Side-chain replacements in a nanobody designed against CheD

The target was the bacterial probable chemoreceptor glutamine deamidase CheD: MKKISVVHVGQGEFMTGEGEDLVLTTVLGSCVSVCLFDPERKVGGMNHFLVPESRSGSLRESRSGVHAMELLINAIMKAGARREHLCAKIFGGSRMIDGGTDIGAMNSRFALQFIKNEGIRCAGVDVGGTLGRKIRFWPGTGKAQRKFLEDFVSTEAALLRTRQTTARPFPEVEFF

The starting nanobody, numbered sequentially rather than by an antibody scheme, was: EVQLVESGGGLVQAGGSLRLSCVASGITLKDSINAWYRQPPGNERDWVATILEDITVYADSVKGRFTVSRDNAKNTLYLQMNSLEPEDTATYYCWDGDHGIWGQGTLVTVSS

The two are predicted to dock like this:
């Protein structure tokens, strides 16, 4: 039987799994998703988070990104992964609003720095740009797909893309 | 006009070095997310390296051999490639994240 289970991972959530019949999906604007997997144990997971949350004055700002990552890592290891096998693919972090603080870049910076500091192998990075993303991730194999979502862009960003005629066309769906 | 133009590709023997350049026009690379990708012949495009401010991150297959850097005064992204192997043969593309644009690519061929 080829029944595929599709589970959506929303902001502040994570999910783990294994097998080729499970697909984790998420939709990203300025948030990031870290997809972790163990290619030898064939188990993995996905989160979806945003940092810094504490611009409102909360003392919890640095903890929310670290917390999201530790929850995912601990859950994957509990499911049978080994930390030294973990590989990461990182998505999201788009600039959704012209002007002001680039929240997408801040989220991207946190995720990239965390993976580097923890010594986790990086198997793919698709962050930045001005478009929303739909991600599909197969935790049992580490396969990932990204589809850009033009409906997430601001009006000004959409106008700029319409005027860009020399940029190489970007494929609608890519595998990582 | 807005574009990224890669250069510096060519034929090199295994163990050799090349430096790729990506010159931006019509946009500024400073403070953007920039990356290098490569597409081996007959294969899918692979991520190589990303630079965001002072953070650089590399794919395992190139770590320790390749260095990504940026010269903001020249509006140019670089990829220094050392200890090249035949498996590094690919078309190399630069990417700018603030604007979502790609260069046209430069071919690197590493002969054994």
């Amino acid at each position: 039987m080829k029944k595929i289970s599709v589970v959506h991972v929303g902001q502040g959530e994570f999910m783990t799994g294994e097998g080729e019949d499970l697909v984790l999906t998420t939709v990203l604007g300025s948030c990031v998703s870290v997809c972790l997997f163990d290619p030898e144990r064939k188990v993995g997971g996905m989160n979806h988070f945003l940092v810094p949350e504490s611009r409102s004055g909360s003392l919890r700002e640095s903890r929310s990104g670290v917390h999201a990552m530790e929850l995912l890592i601990n859950a994957i290891m509990k499911a049978g992964a080994r930390r030294e096998h973990l590989c990461a693919k990182i998505f999201g972090g788009s600039r959704m609003i012209d002007g002001g603080t680039d929240i997408g870049a801040m989220n991207s910076r946190f995720a990239l720095q965390f993976i580097k500091n923890e010594g986790i192998r990086c198997a793919g990075v698709d962050v930045g740009g001005t478009l929303g993303r739909k991600i599909r991730f197969w935790p049992g194999t580490g396969k990932a797909q990204r589809k850009f979502l033009e409906d997430f862009v601001s009006t000004e960003a959409a106008l700029l893309r319409t005027r860009q005629t020399t940029a190489r066309p970007f494929p609608e769906v890519e595998f990582f | 006009e807005v574009q990224l133009v890669e250069s510096g590709g060519g034929l090199v023997q295994a163990g050799g070095s090349l430096r790729l350049s990506c010159v931006a026009s019509g946009i500024t690379l400073k403070d953007s997310i920039n990356a290098w990708y490569r597409q081996p012949p007959g294969n899918e495009r692979d991520w190589v390296a990303t630079i965001l401010e002072d953070i650089t991150v590399y794919a395992d297959s190139v770590k320790g051999r390749f260095t990504v850097s940026r010269d903001n005064a020249k509006n140019t992204l670089y990829l220094q490639m050392n200890s090249l192997e035949p498996e590094d043969t690919a078309t190399y593309y630069c990417w700018d994240g603030d604007h979502g644009i790609w260069g046209q690519g430069t071919l690197v061929t590493v002969s054994s």

All structures and binding outcomes here were predicted by computation, not measured.

In round 1, what happened to predicted binding with I55A and D98E was that it dropped sharply. The binder's Ile55, in CDR2, had rested against target Arg109, Leu112 and Gln113, and alanine would cover much less of that helix. In CDR3, Asp98 sat near the target's Asp102, a pairing of like charges that glutamate would preserve. The variant could not be placed reliably, so neither replacement could be singled out. The starting design remained the parent sequence.

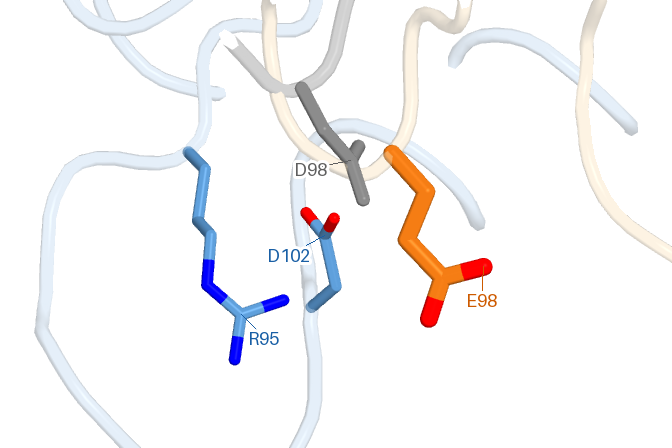
D98E near target Arg95 and Asp102, with the old side chain in gray, the new one in orange and target residues in blue. Throughout, dashed lines are the polar contacts of just the one model drawn; the description keeps to bonds found in a majority of the models.

What L52E and Y58T produced in round 2 was much weaker modelled binding, and both CDR2 replacements were dropped. Leu52 had packed against target Ser108, Arg109 and Leu112, whereas Tyr58 only grazed target Cys122. Putting a charge where leucine had been packed was a plausible cost, though no dependable structure emerged to confirm it.

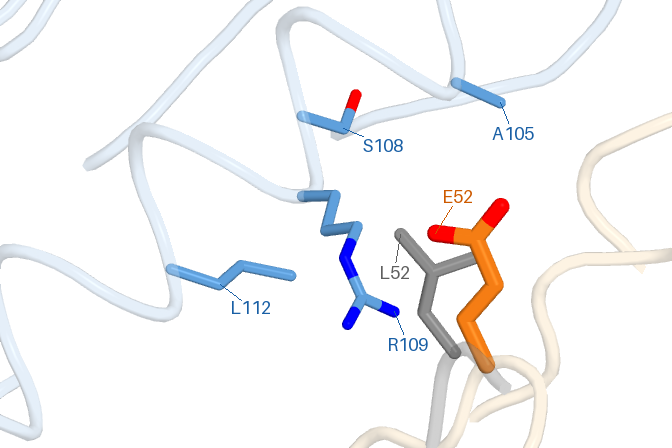
L52E laid onto the parent's pose, beside target Ala105, Ser108, Arg109 and Leu112.

Under T50L and A59N, in round 3, the computed interface became far weaker, and the parent sequence stood. In CDR2, Thr50 had lightly brushed target Leu112 and Val125, and Ala59 target Cys122. Larger side chains may have crowded these spots, but such faint contacts and an uncertain pose explained little.

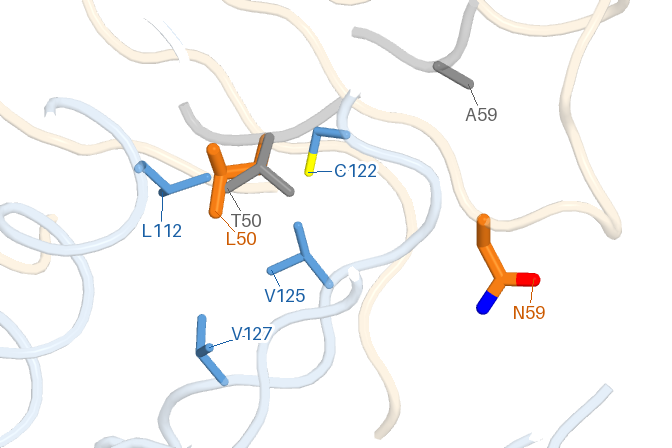
T50L and A59N with target Leu112, Cys122, Val125 and Val127.

Round 4's E53K and V57Q likely disfavored complex formation, and heavily, so neither was kept. The binder's Glu53 had formed a salt bridge with target Arg109, which lysine would be expected to repel. Val57, also in CDR2, had sat against target Leu112 and Cys122, a greasy patch poorly suited to an amide. With no trustworthy pose for the variant, either could have been responsible.

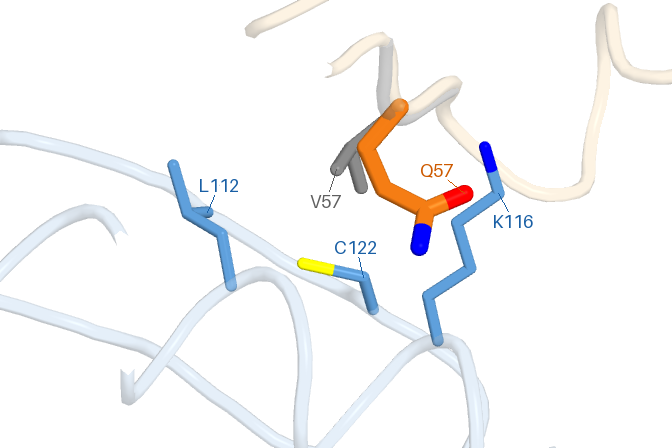
V57Q laid onto the parent's pose, near target Leu112, Lys116 and Cys122.

With W95F alone in round 5, predicted binding stayed about where it was. This CDR3 tryptophan had only skimmed target Val127 and Gly129, and phenylalanine skimmed those and Gly128. Either aromatic ring apparently sufficed for so loose a contact. The parent sequence kept Trp95.

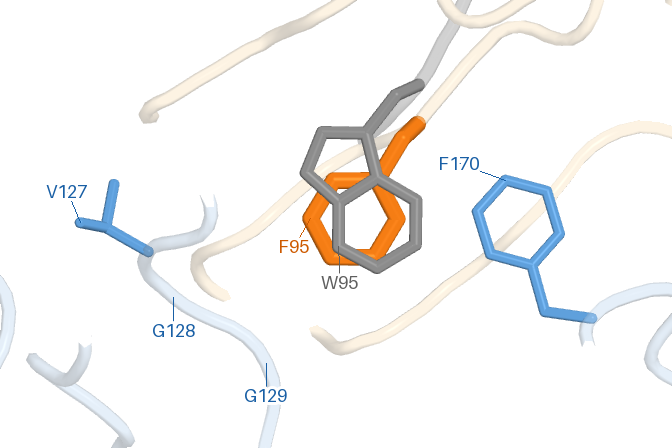
W95F beside target Val127, Gly128, Gly129 and Phe170.

Round 6 combined I55G and W95L, which produced weaker predicted binding and were discarded. Glycine made no lasting contact where Ile55 had lain along the target helix. The nanobody took a different pose, with Leu95 just reaching target Val6. Both variants that shortened Ile55 had fared badly, suggesting that its bulk mattered, although neither tested it alone.

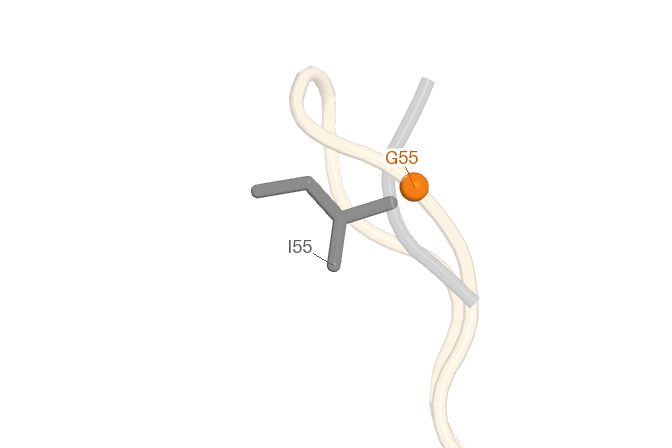
I55G with the old binder laid onto the new pose and no target residue near enough to draw.

Under I33V and Y58N, in round 7, the modelled interface became stronger, and both entered the parent sequence. Val33 in CDR1 packed against target Val127 as isoleucine had, and Asn58 grazed target Cys122 as tyrosine had. The gains appeared elsewhere: the binder's Thr50 settled onto target Val125, and framework Asp60 made a backbone-to-backbone hydrogen bond with target Cys122. Smaller side chains may have let the surfaces sit closer, but the credit belonged to the pair.

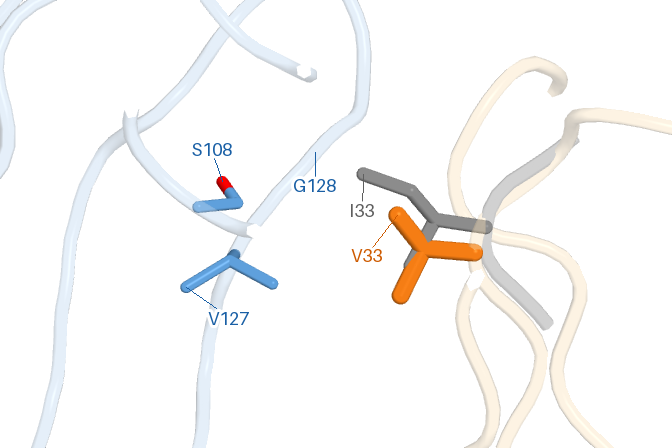
I33V with target Ser108, Val127 and Gly128.

In round 8, V57N and A59R were predicted to disfavor complex formation strongly, and were left behind. Asparagine put a polar group where Val57 had met target Leu112 and Cys122, echoing the earlier glutamine. Arginine added length and charge where Ala59 had scarcely reached that same cysteine. No convincing pose was found, so these remained possible causes.

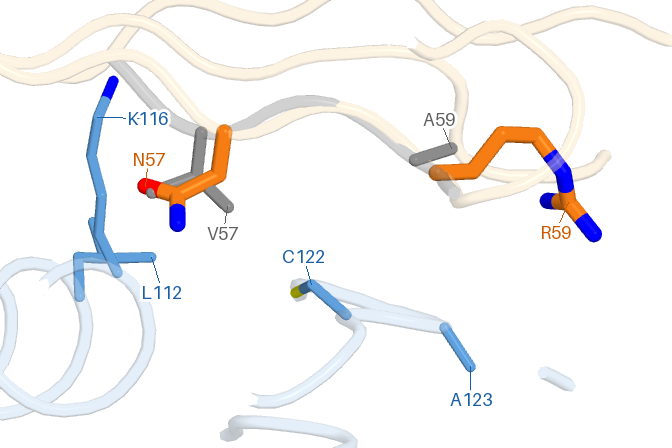
V57N and A59R near target Leu112, Lys116, Cys122 and Ala123.

With L52A and G97F in round 9, computed binding fell steeply, and the parent sequence was unchanged. Alanine would give up most of Leu52's packing on the target helix. Gly97 in CDR3 had shared a backbone hydrogen bond with target Gly129, which a bulky ring might disturb. The complex was too uncertain to separate the two effects.

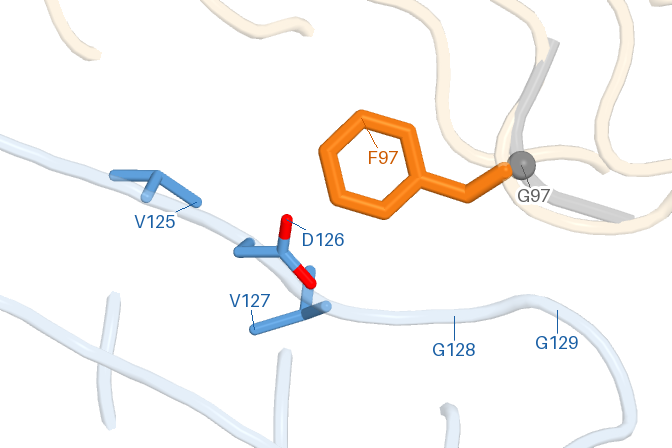
G97F laid onto the parent's pose, along target Val125 through Gly129.

What K30S and V57I produced in round 10 was tighter predicted binding, and both were carried forward. Position 30 in CDR1 had no persistent target contact before or after. Ile57 kept valine's partners, target Leu112 and Cys122, and its extra carbon may have filled that patch better while preserving the beta branch. The binder's N-terminus also engaged, with Glu1 and Gln3 hydrogen bonding to target Thr165 and Val2 resting on target Leu160. Neither replacement was tested separately.

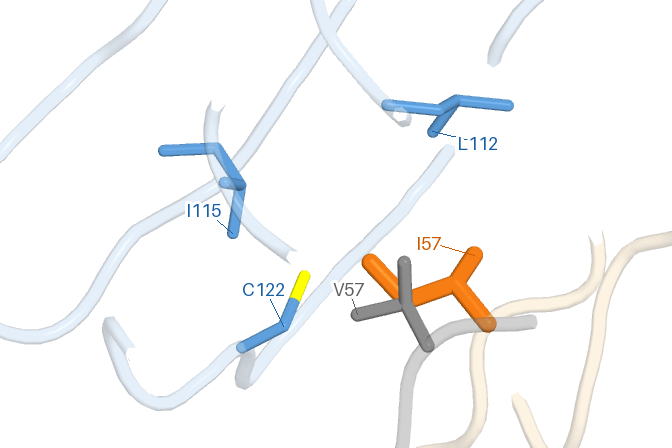
V57I with target Leu112, Ile115 and Cys122.

Under round 11's I57Y and G100W, the predicted interface became much weaker, so the parent sequence stayed. Tyrosine may have been too large for Ile57's place against target Leu112 and Cys122. Gly100 in CDR3 had lain at the fringe of target Arg161, Gln164 and Arg168, where tryptophan would demand far more room. Crowding was only an inference, since the variant found no reliable placement.

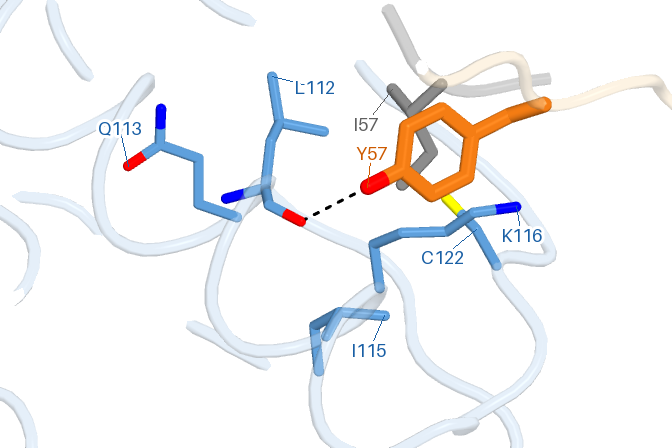
I57Y among target Leu112, Gln113, Ile115, Lys116 and Cys122.

I27L and G97F, in round 12, likely left complex formation about unaffected and were not adopted. The pose shifted, and Phe97 packed against target Asp126 and Val127 in place of glycine's hydrogen bond. In CDR1, Leu27 lost isoleucine's contact with target Leu160, and the N-terminal contacts went too, so gains and losses may have cancelled. That Phe97 was tolerated here pointed toward L52A as the trouble in round 9, although the parent sequences differed.

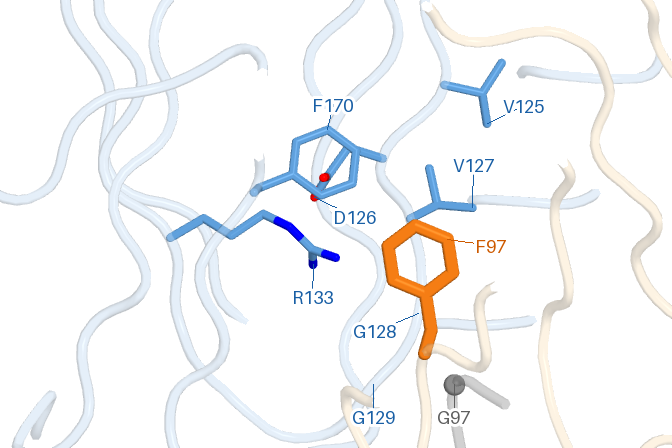
G97F with target Val125 through Gly129, Arg133 and Phe170.

With L52P and I57F in round 13, modelled binding went far down, and both were rejected. Proline would sacrifice Leu52's reach toward the target helix and could distort CDR2, while phenylalanine again put a ring where Ile57 had met target Leu112 and Cys122. There was no credible pose in which to check either idea.

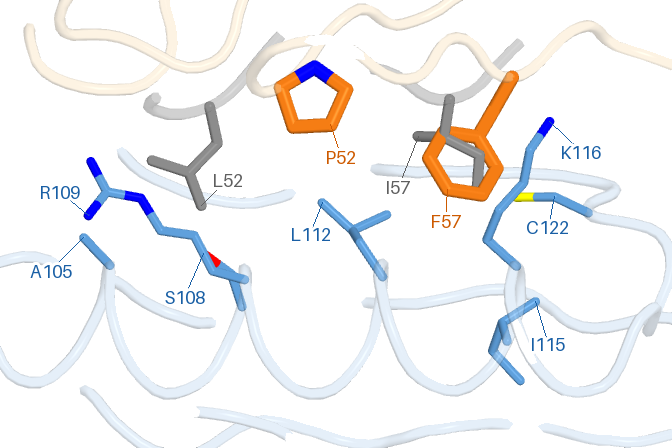
L52P and I57F with target residues including Ser108, Arg109, Leu112 and Cys122.

Round 14's L52F and I57L produced weaker computed binding, leaving the parent sequence in place. In a shifted pose, Phe52 kept target Arg109 and Leu112 but traded Ser108 for Ala105. Leu57 kept target Leu112 but traded Cys122 for Lys116. The binder's Ile55 gained packing on target Leu112 and its Thr56 a hydrogen bond to target Lys116, while the N-terminal contacts vanished. Both replacements were hydrophobic, so shape seemed to matter as well.

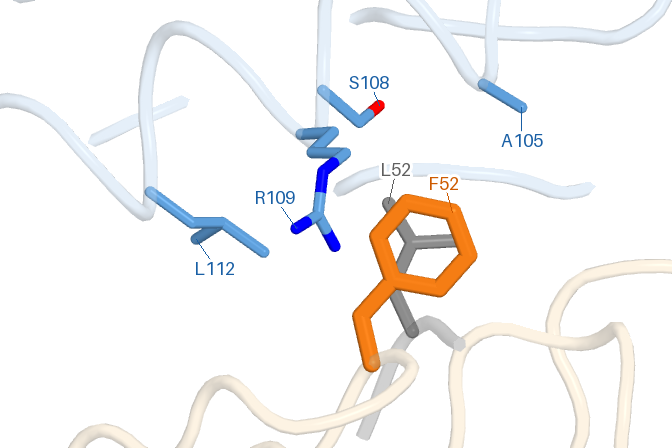
L52F beside target Ala105, Ser108, Arg109 and Leu112.

Under G97P alone, in round 15, the predicted interface became stronger, and the replacement was kept. Proline, which has no backbone NH, packed against target Gly128, and the hydrogen bond to target Gly129 disappeared. As the pose shifted, the binder's Trp95 came onto target Phe148 and its Asp98 formed a salt bridge with target Arg95. Proline may have stiffened CDR3 in a useful shape. The N-terminal contacts were lost here too, so they appeared dispensable.

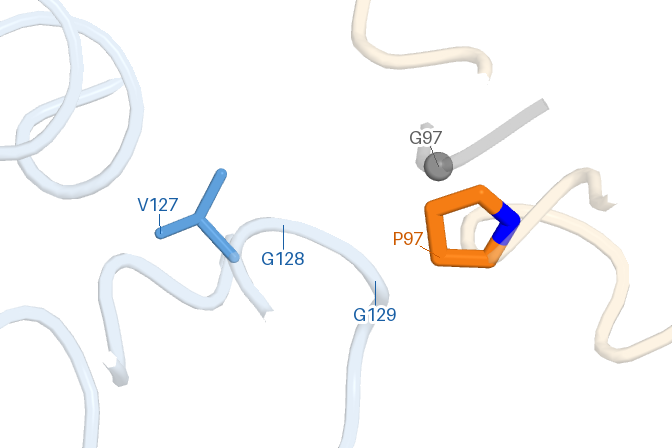
G97P with target Val127, Gly128 and Gly129.

The best design overall carried K30S, I33V, V57I, Y58N and G97P, and was predicted to bind far better than the start, with a confidently modelled interface: EVQLVESGGGLVQAGGSLRLSCVASGITLSDSVNAWYRQPPGNERDWVATILEDITINADSVKGRFTVSRDNAKNTLYLQMNSLEPEDTATYYCWDPDHGIWGQGTLVTVSS

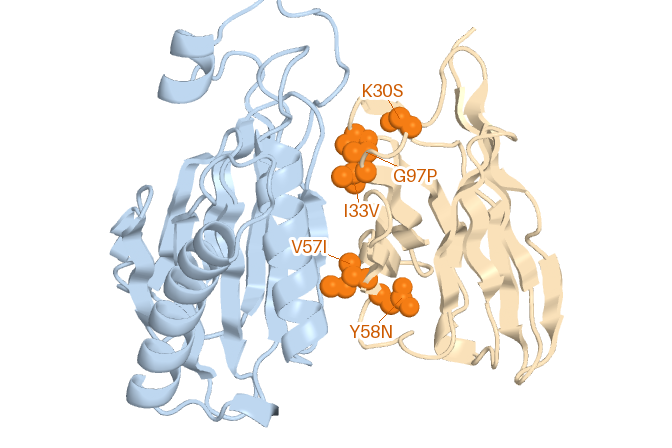
The whole final complex, with the target in pale blue, the binder in pale orange and the side chains that differ from the start as orange spheres.

The predictions favored a binder that met the target helix with aliphatic CDR2 side chains: Leu52 on target Ser108, Arg109 and Leu112, Ile55 on target Arg109 and Gln113, and a beta-branched Ile57 on target Leu112 and Cys122. Beside them, the binder's acidic Glu53 and Asp54 paired with target Arg109, and Thr56 hydrogen bonded through its backbone to target Lys116. The target stretch from Arg121 to Val127 was held by the binder's compact Val33 and Thr50 and by framework Tyr37, Trp47 and Asp60. In CDR3, the favored arrangement was proline at 97, flanked by aromatic Trp95 and acidic Asp98.

The predictions argued against shrinking binder positions 52 or 55, putting charge, proline or an aromatic ring at 52, reversing the charge at 53, placing polar residues, aromatics or leucine at 57, and enlarging 50, 59 or 100. Each of those warnings came from paired replacements, so they were firmest at 52 and 57, where several rounds agreed.